# Editing a minibinder against a bacterial DUF2383 protein

The target was a bacterial protein containing a DUF2383 domain. Its binding site lay on a helical surface, where a largely nonpolar patch was bordered by charged and polar side chains.

Target sequence: MVKELQDIFRDVYIKERKLNMLYGILIEAGTIDNGFFVKARENQNGDLQMLQEINLQYGNQEIDSGILEKMGESLLQLRSSLKEREDLMREILKAENELVELYKNSLRFLTSDDQTRRLINRILTVKLFHKRELMDSLQTFTP

Starting minibinder, 77 residues: DEYDRRAAALLARLARLVRRAKRAGRPGPSDEELRAEFGGESESAQEAVEQMNSHFSAMSPADLESRIQALERIANS

The two are predicted to dock like this:
Amino acid sequence: MVKELQDIFRDVYIKERKLNMLYGILIEAGTIDNGFFVKARENQNGDLQMLQEINLQYGNQEIDSGILEKMGESLLQLRSSLKEREDLMREILKAENELVELYKNSLRFLTSDDQTRRLINRILTVKLFHKRELMDSLQTFTP
Amino acid sequence: DEYDRRAAALLARLARLVRRAKRAGRPGPSDEELRAEFGGESESAQEAVEQMNSHFSAMSPADLESRIQALERIANS
């Protein structure tokens, strides 16, 4: 039970850090007002701080700086191969969907940690909005 | 998906409240208006509302209307 949450929250944190870097790449590549993406990343920065605390609570070690550096290098290489804004938005939407499933799965095990459960429910509600914004933006490109 | 429908319904209520404020010449609802509308909701719902209020308040009226329509479709699906 605690082991399942430990594994889930480690995966969540890593995926949210990756997603944070993807949002950063999208914002830097944009030539038009990215107000939605900037606000989405700001929300995520707050989430990451709290998720780091939750990871420590559930017995995970801090993520090594070398792992984060390697992740950043991989994403910059991905940026080179994903030259279109649409491709990058699809990658972000994929990551958001994977995170939503991880968060929903964590709720199955969060029976006695009301504070963490409250955070997860807030994140899920906000991600519904982020996912909708991404889907609507993608509909402006050809199918 | 029952979770998505409930979340969309909550966010649609907020977006409509923001729309009312914008029609009255304000960027978004007051703290009193938010408390009156959402004070009976769970703490997590109230926190989500507080966070999303800034998103909707920053939108143009046309963008906000589009989002209300999208959220209502999910809530009623």

All structures and outcomes here were computed by a predictive model rather than measured, and real binding may differ.

In the starting model, binder helix 1 lay over target T125, helix 3 ran from target R118 across V126 to F129, and helix 4 reached target R132, E133 and D136. Each candidate was made from the best design so far, called the incumbent, and compared with it.

## E47D

E47D, applied to the starting design, yielded a much tighter predicted binder. In helix 3, glutamate had rested against target R122. Aspartate, one methylene shorter, kept that contact and added a salt bridge to target R118, suggesting a better placement of the same charge. Binder Y3 also traded its hydrogen bonds to target T125 for one to N121. The edit was carried forward.

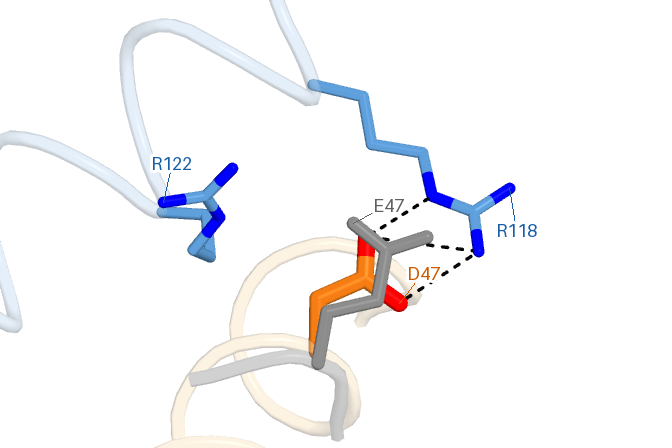
E47D with target R118 and R122, showing the old side chain in gray, the new in orange and target residues in blue. The close-ups each come from a single predicted structure, whose polar contacts are dashed; some don't hold up in repeat predictions, and the text doesn't count them.

## L10F

L10F yielded a binder expected to grip far less firmly than the incumbent. Leucine in helix 1 had only grazed target T125, and with phenylalanine the binder could not be placed reliably. The ring may have disturbed the binder's own packing, but no contacts established a cause.

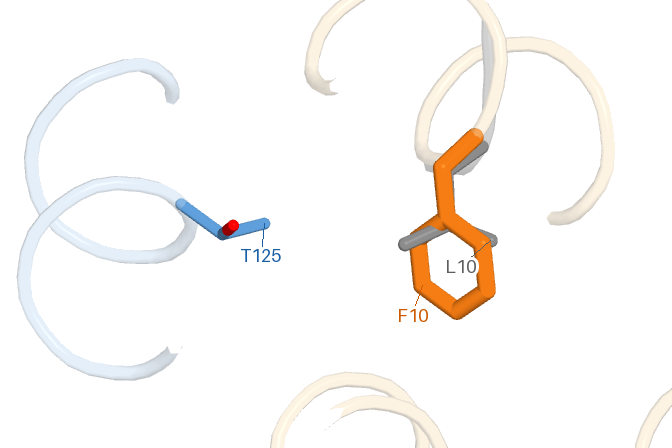
L10F beside target T125.

## Q51L/R67N

Benchmarked against the incumbent, Q51L/R67N ranked lower for predicted binding. Binder Q51, in helix 3, had hydrogen-bonded to target N43 and R122, while R67, in helix 4, had formed salt bridges with target E133 and D136. The candidate docked differently: L51 merely brushed target K104, L128 and K131, and N67 hydrogen-bonded to target T125. Losing either polar anchor could have contributed.

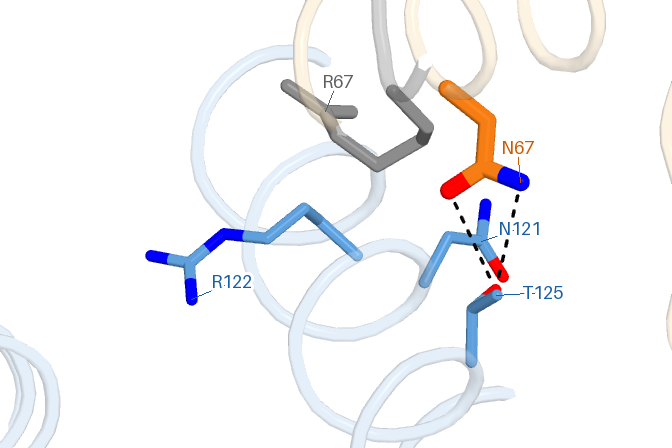
R67N with target N121, R122 and T125, the old binder superimposed on the new pose.

## Q51F

Once Q51F was made, the modelled grip was far looser than the incumbent's, and no dependable docking emerged. Phenylalanine lacked the amide that had bonded to target N43 and R122, and its bulky nonpolar ring probably suited those neighbors poorly.

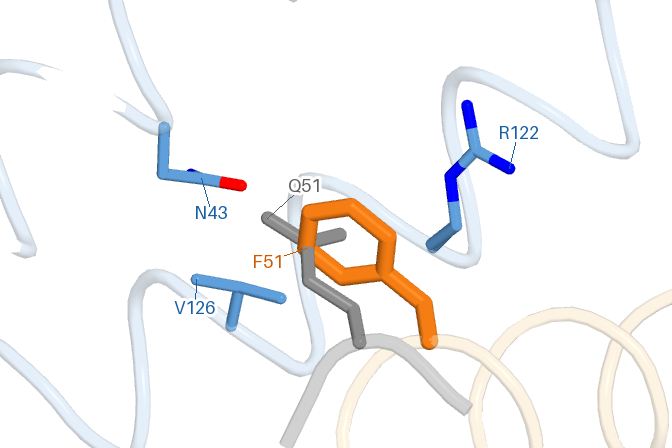
Q51F among target N43, R122 and V126.

## Q51R

With Q51R, the binder was predicted to hold the target much less firmly. Arginine preserved the hydrogen bond to target N43 and contact with V126 but lost R122, plausibly through repulsion between positive charges. The binder shifted, and its Y3 lost its hydrogen bonds to target N121.

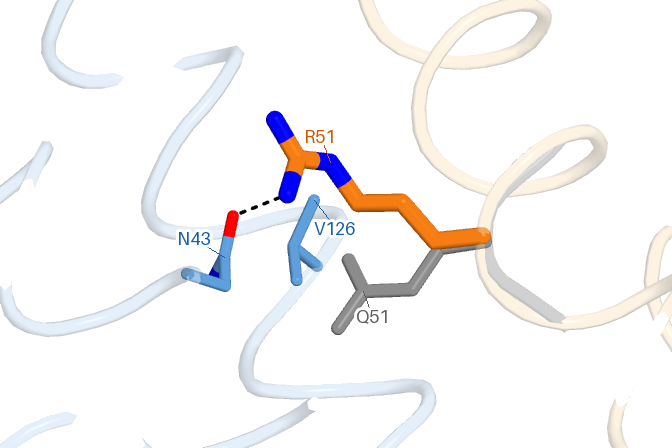
Q51R with target N43 and V126, the old binder superimposed on the new pose.

## S44V

Modelling S44V suggested far poorer binding. The small serine in helix 3 had sat against target R118 and N121, whereas valine left the binding geometry uncertain. A branched, nonpolar side chain may have crowded this polar spot or weakened the helix.

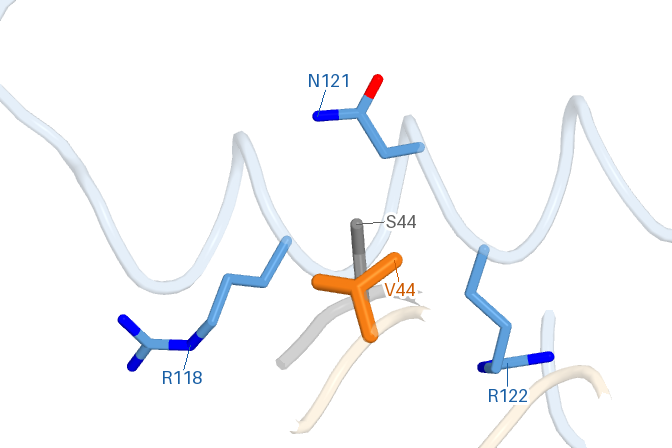
S44V near target R118, N121 and R122.

## A70G

Applied to the incumbent, A70G gave a tighter predicted binder. Alanine in helix 4 had touched target R132, but glycine made no lasting contact, and binder R67 lost its salt bridge to target D136. These losses did not explain the gain. A70G joined E47D in the incumbent.

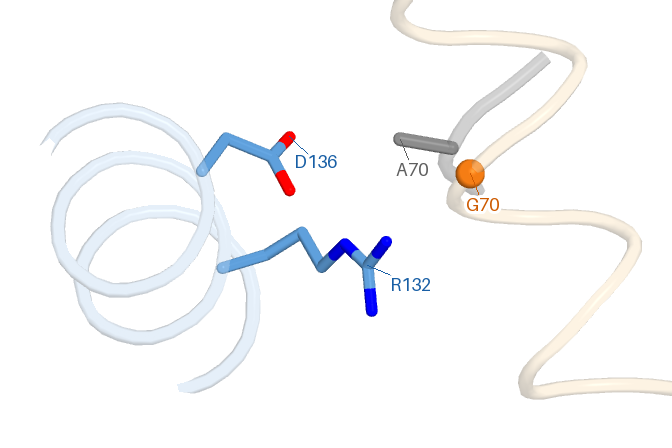
A70G near target R132 and D136.

## R67K/I74M

R67K/I74M yielded a binder with a weaker computed grip than the incumbent's. In helix 4, lysine retained arginine's salt bridge to target E133 but not its packing against F129. Methionine touched target L128, where isoleucine had touched R132. Preserving the charge was apparently insufficient, although the two edits' effects could not be separated.

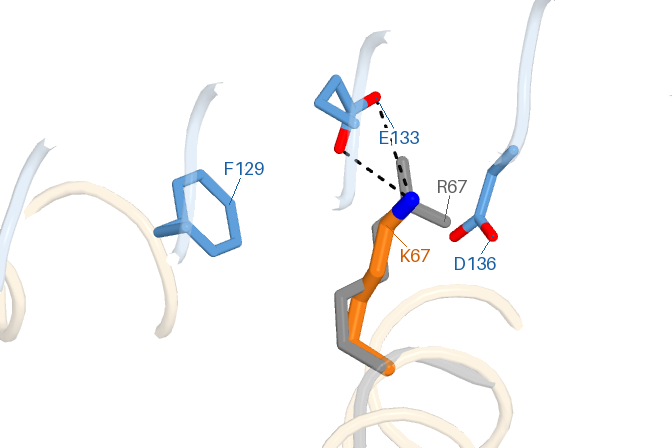
R67K with target F129, E133 and D136.

## E43W

Set against the incumbent, E43W ranked far lower for predicted binding. Tryptophan in helix 3 still leaned on target R118 but could not reproduce glutamate's salt bridge to it, a likely source of the loss. Distant contacts changed too: binder R67 regained target D136 while losing F129, and binder I74 left target R132.

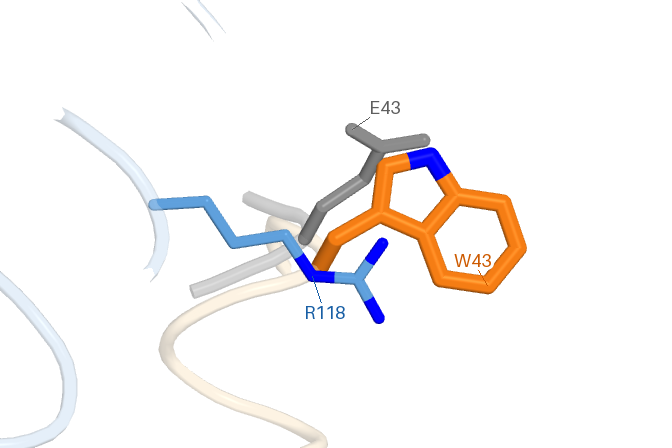
E43W beside target R118.

## M52K

Once M52K was made, the binder was expected to grip far more loosely than the incumbent. Methionine in helix 3 had covered target V126 and F129, and with lysine no trustworthy complex was obtained. Burying a charge against this hydrophobic patch was probably costly.

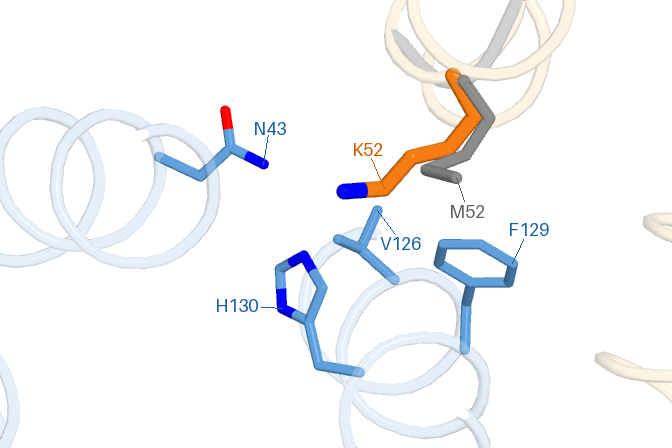
M52K with target N43, V126, F129 and H130, the variant superimposed on the earlier pose.

## A8M/Q51P

With A8M/Q51P, the binder held the target less firmly in the model. Methionine in helix 1 settled against target L128, which alanine had scarcely reached. Proline kept contact with target V126 but gave up glutamine's hydrogen bonds to target N43 and R122, and may have strained helix 3. The added packing seemingly did not compensate.

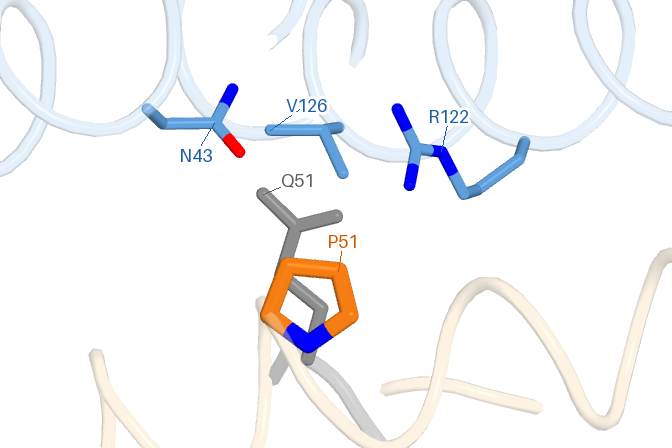
Q51P among target N43, R122 and V126.

## E43M

The prediction for E43M suggested poorer binding. Like tryptophan, methionine touched target R118 without forming a salt bridge, and a restored hydrogen bond from binder Y3 to target T125 did not make up the difference. Both replacements pointed to the value of a negative charge here.

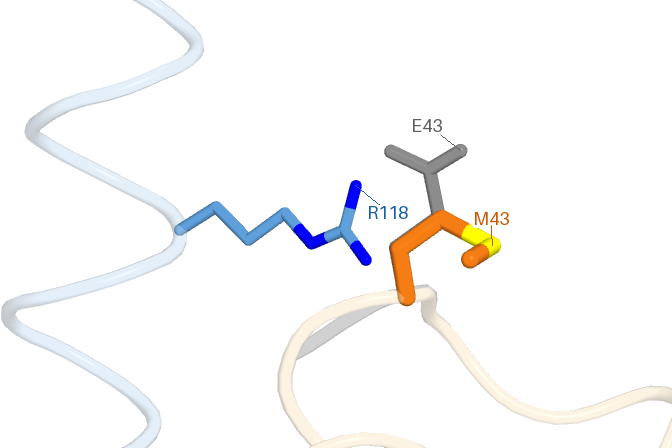
E43M beside target R118.

## A8I/M52R

A8I/M52R yielded a binder predicted to be roughly equivalent to the incumbent. Isoleucine reached target R132, while arginine kept methionine's contact with target F129 but lost V126. The binder shifted, and its D4 gained a salt bridge to target K131. This rearrangement may have accommodated the charge at binder position 52, or A8I may have offset its cost. Neither edit was kept.

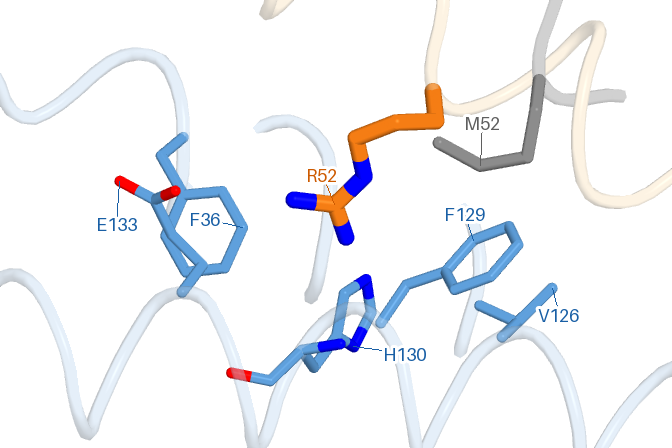
M52R with target F36, V126, F129, H130 and E133.

## L11F/A58S

L11F/A58S yielded a binder expected to grip far more firmly than the incumbent. Leucine in helix 1 had reached only target T125, whereas phenylalanine spanned T125, V126 and F129. Binder position 58 made no persistent contact as either alanine or serine. Binder Y3 and A7 gained packing on target L107 and L128, respectively, as hydrogen bonds to target N121 and a salt bridge to K104 were lost. Broader hydrophobic coverage was a plausible explanation, but neither edit was tested alone. Both were carried forward.

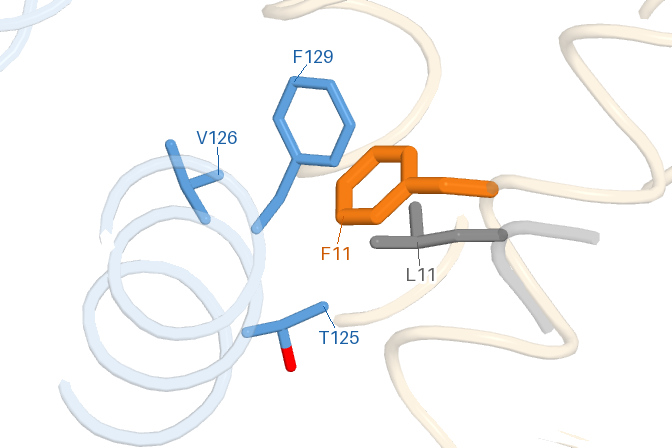
L11F with target T125, V126 and F129.

## F11W

Benchmarked against the incumbent, F11W ranked about equally for predicted binding. Tryptophan covered the same residues and added a hydrogen bond to the backbone of target T125. An aromatic ring apparently supplied what mattered, and phenylalanine was retained.

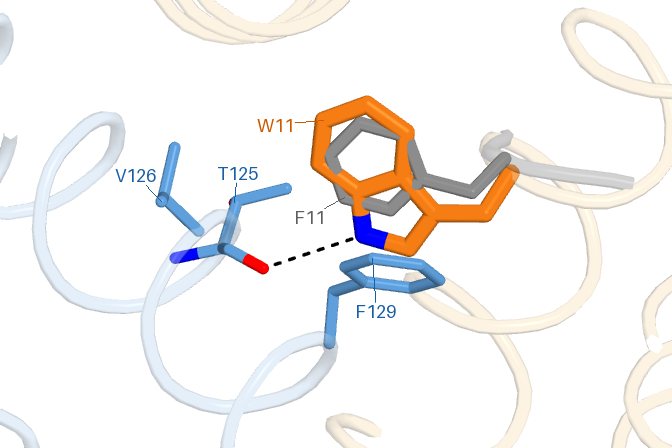
F11W with target T125, V126 and F129.

## M52N

Once M52N was made, the computed grip was far looser than the incumbent's. Methionine had by now nestled among target K39, V126, F129 and H130. The shorter, polar asparagine exchanged all that packing for a hydrogen bond to target N43, probably leaving the hydrophobic patch poorly filled.

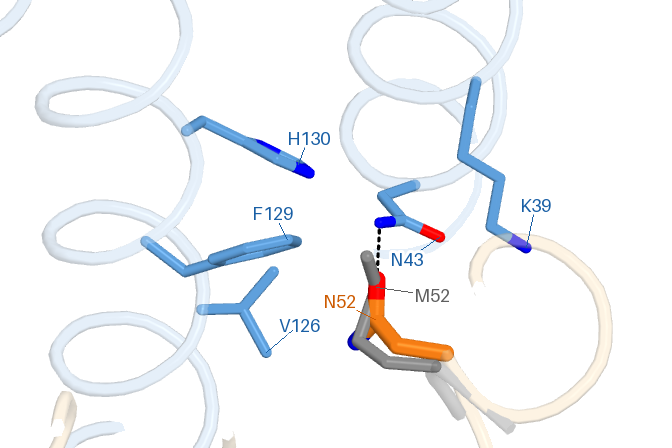
M52N with target K39, N43, V126, F129 and H130.

## E43L/F56Q

With E43L/F56Q, the binder was predicted to hold the target much less firmly, and its placement became unreliable. Leucine removed the charge that had paired with target R118, while glutamine replaced the helix 3 ring that had lain against target F129. The result agreed with the other E43 replacements, but the share due to F56Q remained unknown.

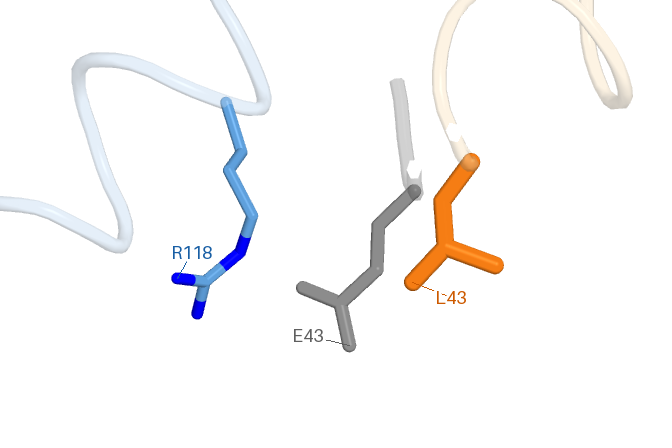
E43L beside target R118.

## L11F/E47D/A58S/A70G

The best design overall carried L11F/E47D/A58S/A70G. It ranked far above the start for predicted binding, and its interface was modelled with confidence.

Final sequence: DEYDRRAAALFARLARLVRRAKRAGRPGPSDEELRAEFGGESESAQDAVEQMNSHFSSMSPADLESRIQGLERIANS

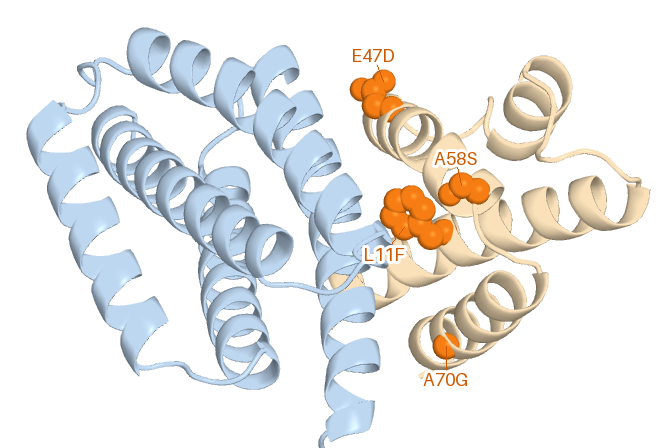
The final complex, with the target pale blue, the binder pale orange and side chains that differ from the start as orange spheres.

The predictions favored a binder that covered target T125, V126 and F129 with an aromatic ring at binder position 11 and a long, nonpolar methionine at 52, with F56 alongside. Around that center they favored closely matched polar groups: binder E43 and D47 paired with target R118, a small serine at binder position 44, and glutamine at 51 linking target N43 and R122. Binder R67, facing target F129 and E133, appeared worth keeping, although it was never edited alone, and glycine was preferred to alanine at 70 for no evident reason.

The predictions disfavored removing the charge at binder position 43, replacing Q51, or introducing phenylalanine at 10, valine at 44, or lysine or asparagine at 52. Added bulk was best placed over the target's hydrophobic center, with its polar rim left to complementary charges and hydrogen bonds.